The target is a HIT domain-containing protein, a member of the histidine triad family.

Target sequence: MATIFSRIITGEIPSYKVAENDQFYAFLDINPLAKGHTLVVPKCEVDYIFDLEDNELAAMHVFAKSVALAIQKVFPCKKVGEAVIGLEVPHAHIHLIPIQKESDMIFSNPKLKLTNEEFVEVATAINQAWEGGDK

The site combined a short helix near the target's N terminus with neighbouring loops, presenting hydrophobic side chains among polar and charged ones. Against it lay a helical minibinder of 87 residues.

Starting binder sequence: HEEKVSAKELMLAAVQLYMEYEEPAYYDIVNKVIDKLAEYGEMTEEEYEELLENVEEEMKDEEELEAFEEVKEELKEFYKEVAEEQQ

The binder's first helix ran across target Pro14, Ile30 and Val89, while its second met target Ile4, Arg7 and Ile13. All structures and effects on binding described here were computed, not measured.

## Variant 1: K8Y, V15F, Y18H, Y27R

Binder Lys8 rested on target Pro14, and binder Val15 lay among target Ile4, Ile13 and Ile30. Binder Tyr18 and Tyr27 hydrogen-bonded to the target backbone at Glu88 and Ile4, respectively. With all four replaced, predicted binding was far weaker, and the starting sequence remained the parent. No reliable binding geometry emerged. Phenylalanine may have crowded the isoleucines, but its effect could not be separated from the others.

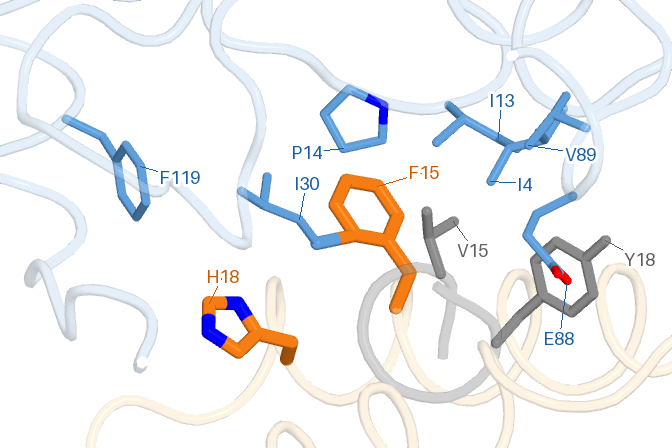
V15F and Y18H near target Ile4, Ile13, Ile30 and Glu88, with old side chains gray, new ones orange and target residues blue. Here and below, any dashes link polar atoms that lie close in one sampled model; the discussion ignores those that don't recur across predictions.

## Variant 2: K8I, Q16M, Y18F

These changes replaced binder Lys8, on target Pro14, along with Gln16 and Tyr18, which hydrogen-bonded to target Asn31 and Glu88. The variant was predicted to bind worse and was discarded. Its placement was uncertain, although the loss of polar groups from the first helix offered a possible explanation.

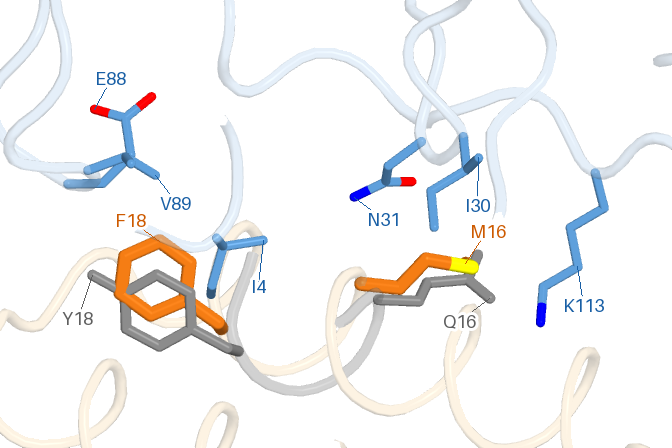
Y18F and Q16M near target Ile30, Asn31, Glu88 and Val89.

## Variant 3: Y27E

Binder Tyr27 lay against target Ile4 and Pro90 and hydrogen-bonded to the Ile4 backbone. Glutamate in its place gave a better predicted binder, which became the parent sequence.

Glu27 touched both residues without the hydrogen bond. Elsewhere, binder Met19 reached target Phe5, and binder Glu85 bonded to the backbone of target Asn116. Binder Tyr18 and Met19 stopped packing against target Glu88, and binder Asp35 no longer lay close to the like-charged target Glu12. Removing the ring may have let the whole binder settle differently.

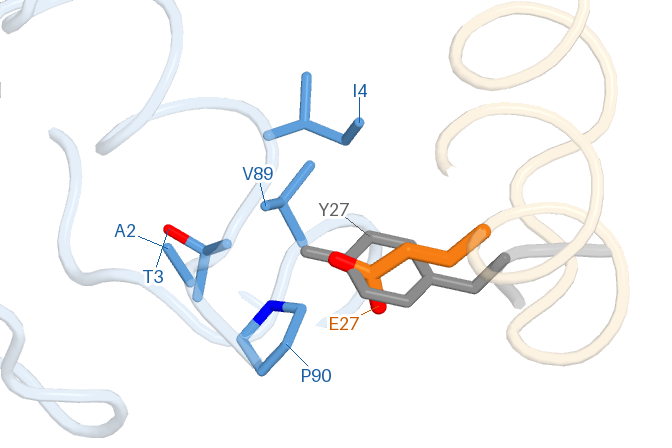
Y27E beside target Ile4, Val89 and Pro90.

## Variant 4: Q16E, E27R

Binder Gln16 formed hydrogen bonds with target Ile30 and Asn31, while binder Glu27 touched target Ile4 and Pro90. Changing both was expected to hurt, so the parent sequence stood. The complex was too uncertain to interpret. Glutamate lacks glutamine's side-chain hydrogen-bond donor, but the charge reversal at position 27 could also have been responsible.

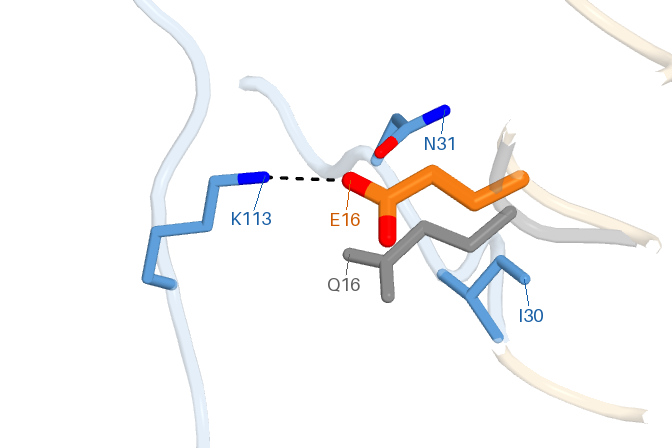
Q16E near target Ile30, Asn31 and Lys113.

## Variant 5: N31L, V55T

The binder's Asn31 touched target Met1 and hydrogen-bonded to target Arg7; its Val55, in the third helix, had no consistent target contact. The pair of changes was predicted to be advantageous and was carried forward.

Leu31 only grazed target Ile4 and Arg7, and Thr55 stayed out of the interface. Binder Glu9 gained a hydrogen bond to target Asn116 and binder Leu12 reached target Ile30, while hydrogen bonds to the target backbone at Ile30 and Glu88 disappeared. This exchange of contacts did not clearly explain the gain.

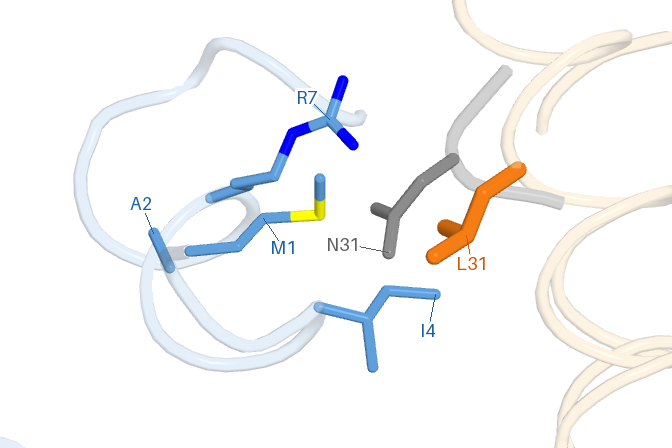
N31L beside target Met1, Ile4 and Arg7.

## Variant 6: K8R, L31V, I34S, E85L

Binder Lys8, Ile34 and Glu85 lay against target Pro14, Ile13 and Thr115, respectively, with binder Leu31 at the interface's edge. The variant was a much poorer predicted binder and was dropped. It could not be placed reliably. Serine at position 34 would offer Ile13 little hydrophobic surface, one plausible cost among several.

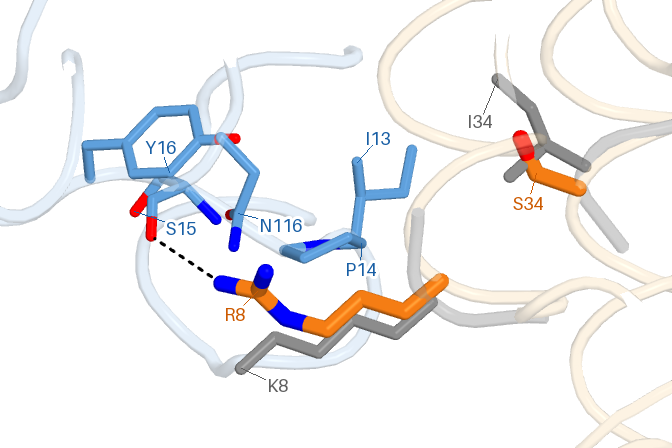
K8R and I34S near target Ile13, Pro14 and Tyr16.

## Variant 7: E20A, L31Y

Both original residues made only glancing contacts, binder Glu20 with target Asn31 and Lys113, and binder Leu31 with target Ile4 and Arg7. Their replacement was predicted to be very damaging, and neither change was kept.

Tyr31 nevertheless lay against target Thr3, Ile4 and Arg7 and hydrogen-bonded to the target backbone at Ala2 and Ile4. Other contacts shifted, and binder Glu9 lost target Asn116. The large ring may have gained local contacts at the expense of the overall fit, though E20A could have contributed.

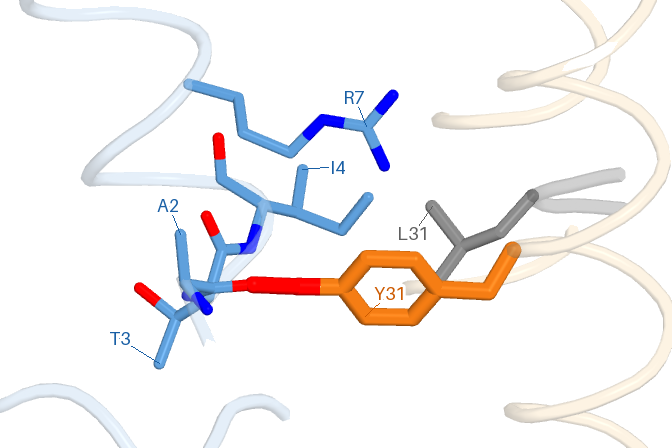
L31Y beside target Ala2, Thr3, Ile4 and Arg7.

## Variant 8: L12K, Q16E, E27A, L31F

Binder Leu12 covered target Pro14, Tyr16 and Ile30, and binder Gln16 bonded to target Asn31. Binder Glu27 and Leu31 now made little or no contact. The variant was predicted to bind far worse, leaving the parent sequence unchanged. No dependable complex was obtained, but placing a charged lysine against a hydrophobic patch was a likely liability.

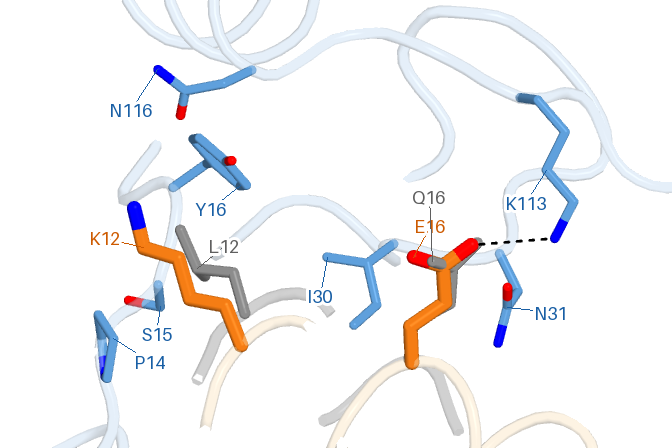
L12K and Q16E near target Pro14, Tyr16, Ile30 and Asn31.

## Variant 9: K8F, M11Y, L12K

Binder Lys8, Met11 and Leu12 all converged on target Pro14. Predicted binding became much weaker when they were changed together, and the variant was set aside. Its orientation was unresolved. Two aromatic rings and a relocated charge may have disrupted the close fit of aliphatic chains around the proline.

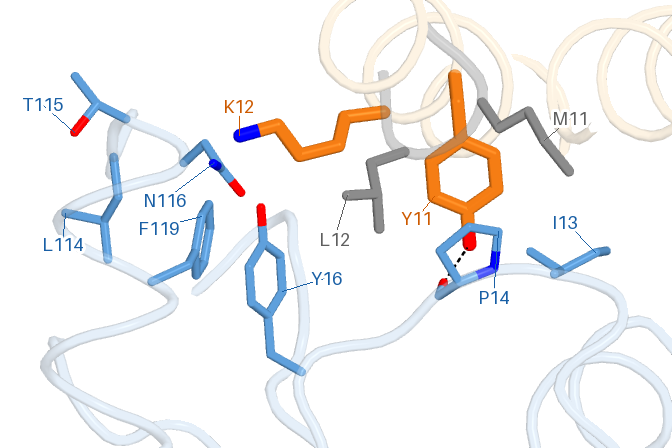
L12K and M11Y near target Ile13, Pro14 and Tyr16.

## Variant 10: L12V, E20D, E27Q, E85D

Binder Leu12 spanned target Pro14, Tyr16 and Ile30, and binder Glu85 met target Thr115, whereas binder Glu20 and Glu27 were peripheral. These four conservative changes were expected to hurt greatly and were not retained. There was no trustworthy structure to inspect. Three changes shortened a side chain, suggesting that reach mattered as well as chemical class.

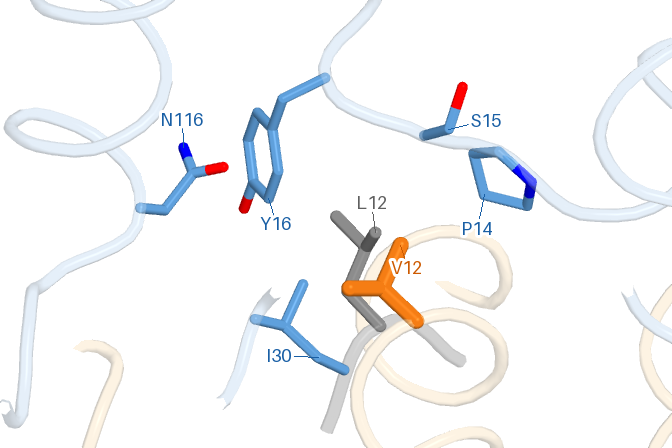
L12V beside target Pro14, Tyr16 and Ile30.

## Variant 11: E9L, Q16K, Y18F, V30I

Binder Glu9 and Gln16 hydrogen-bonded to target Asn116 and Asn31, respectively. Binder Tyr18 leaned on target Ile4, and binder Val30 had no lasting target contact. This combination was predicted to bind better, and all four changes entered the parent sequence.

Leu9 stayed against Asn116, Phe18 stayed against Ile4, and position 30 remained outside the interface. Lys16 lay along target Ile30 and Asn31, preserving a backbone hydrogen bond to the latter. The tyrosine hydroxyl had already lost its partner and was probably dispensable. Packing seemed able to replace some hydrogen bonding, but no single change could be credited.

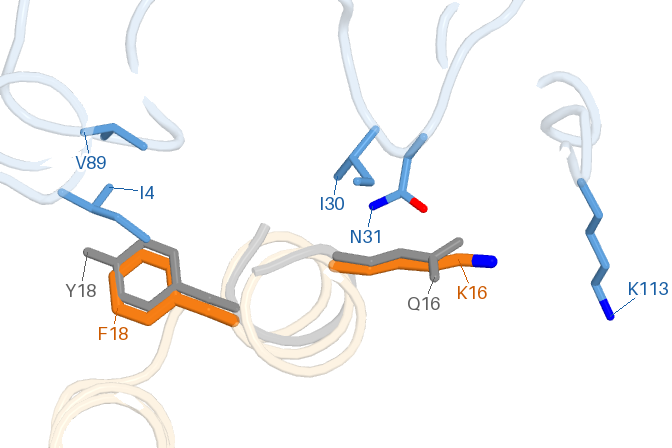
Q16K and Y18F near target Ile4, Ile30, Asn31 and Val89.

## Variant 12: E20Q

Binder Glu20 just brushed target Asn31. Converting the acid to an amide left predicted binding about the same, and the parent sequence was retained. Gln20 made the same marginal contact, so the charge at this position appeared to matter little.

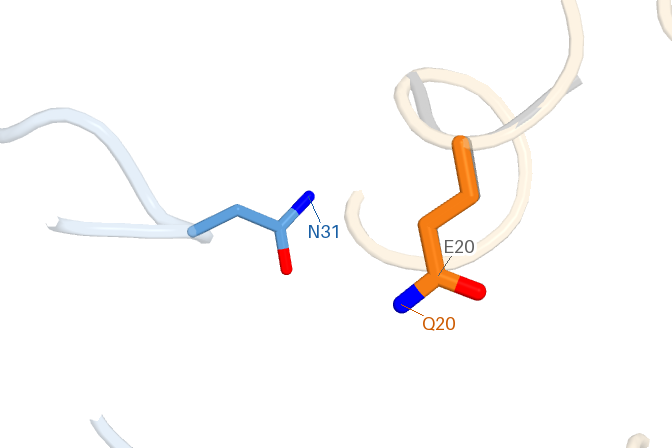
E20Q beside target Asn31.

## Variant 13: K16E, E27Y

Binder Lys16 lay along target Ile30 and Asn31, while binder Glu27 lightly touched target Glu88. Reversing the first charge and restoring the original tyrosine produced a far poorer predicted binder, which was rejected. Although its contacts were uncertain, the result agreed with the earlier preference for glutamate over tyrosine at position 27, and with the losses in both previous variants containing Glu16.

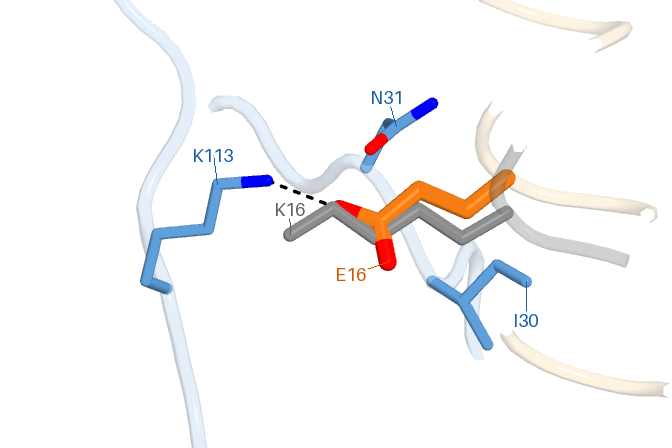
K16E near target Ile30, Asn31 and Lys113.

## Variant 14: E20Q, E22G, A38M

Binder Glu20 skimmed target Asn31, and binder Glu22, in a loop, skimmed target Glu88. Ala38, in the binder's second helix, made no persistent contact. Predicted binding was stronger with the three changes, and the variant became the parent sequence.

Met38 reached target Glu12 and Ile13, Gly22 made no regular contact, and a close approach between binder Asp35 and target Glu12, which had reappeared, was relieved. Since E20Q alone had been neutral, the gain probably came from the methionine's added packing, the removal of an acid near Glu88, or both.

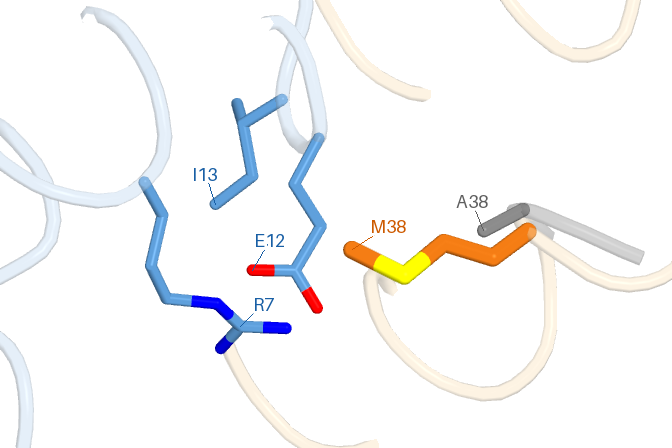
A38M beside target Arg7, Glu12 and Ile13.

## Variant 15: L12F, E27N

Binder Leu12 sat on target Pro14 and Tyr16, and binder Glu27 scarcely reached target Glu88. The variant was predicted to bind worse and was not carried forward. Phe12 kept the leucine's partners and added target Ser15, while Asn27 remained marginal. The contacts did not account for the loss, although the rigid ring may have fitted less comfortably, or asparagine may have weakened the helix.

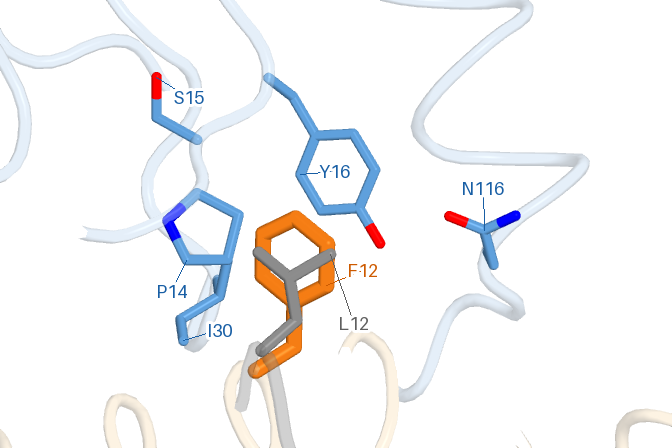
L12F beside target Pro14, Ser15 and Tyr16.

## Variant 16: E85Q

Glu85, in the binder's fourth helix, touched target Thr115 and hydrogen-bonded to the backbone of target Asn116. Glutamine was predicted to be tolerated, with essentially no change in binding, and the parent sequence kept glutamate. Gln85 preserved both interactions, suggesting that they depended on length and hydrogen bonding more than on charge.

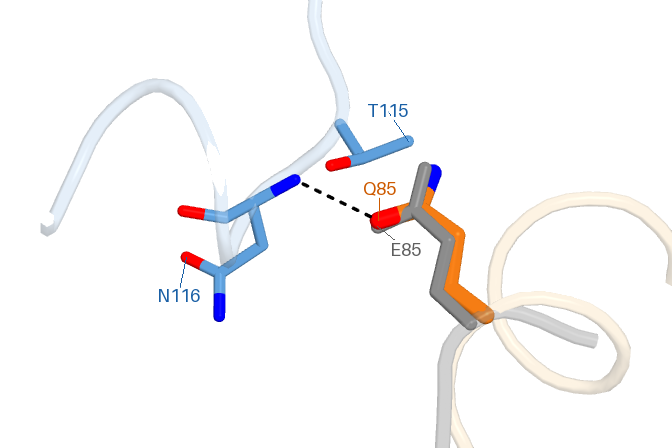
E85Q beside target Thr115 and Asn116.

## The resulting interface

Variant 14 was the best design overall and was predicted to bind far better than the starting sequence, in a confidently modelled complex. It carried E9L, Q16K, Y18F, E20Q, E22G, Y27E, V30I, N31L, A38M and V55T.

Final binder sequence: HEEKVSAKLLMLAAVKLFMQYGEPAYEDIILKVIDKLMEYGEMTEEEYEELLENTEEEMKDEEELEAFEEVKEELKEFYKEVAEEQQ

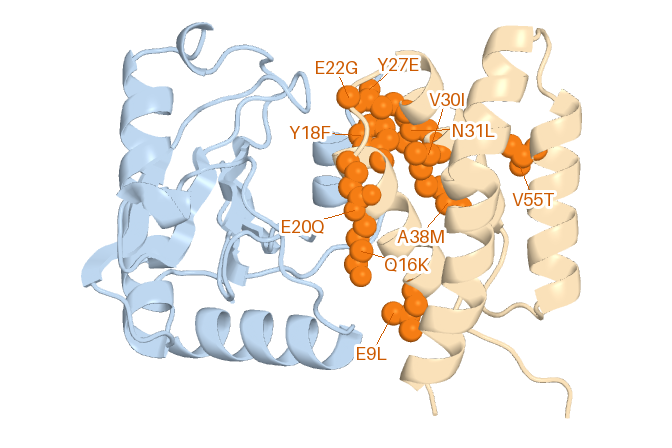
The final complex, with the target pale blue, the binder pale orange and side chains that differ from the start shown as orange spheres.

The predictions favored a largely hydrophobic face on the binder's first helix. Lys8, Met11 and Leu12 surrounded target Pro14, Val15 and Phe18 covered target Ile4, and Met19 met target Phe5 and Val89. Leu9 rested on target Asn116, while lysine or glutamine at position 16 suited target Ile30 and Asn31. On the second helix, the favored design placed hydrophobic Ile34 and Met38 against target Ile13 and paired Asp35 with target Arg7 in a salt bridge. Glutamate was preferred to tyrosine at binder position 27, and either glutamate or glutamine served at position 85.

The predictions disfavored variants with glutamate at binder position 16, aromatic residues at 31, serine at 34, a replacement for Lys8, or a charged, shorter or aromatic residue in place of Leu12. Each of these came with other changes, so the individual cautions remained inferences. Overall, the predictions favored side chains that matched the size and character of the target's hydrophobic patches, and extra contacts or hydrogen bonds did not by themselves make a better predicted binder.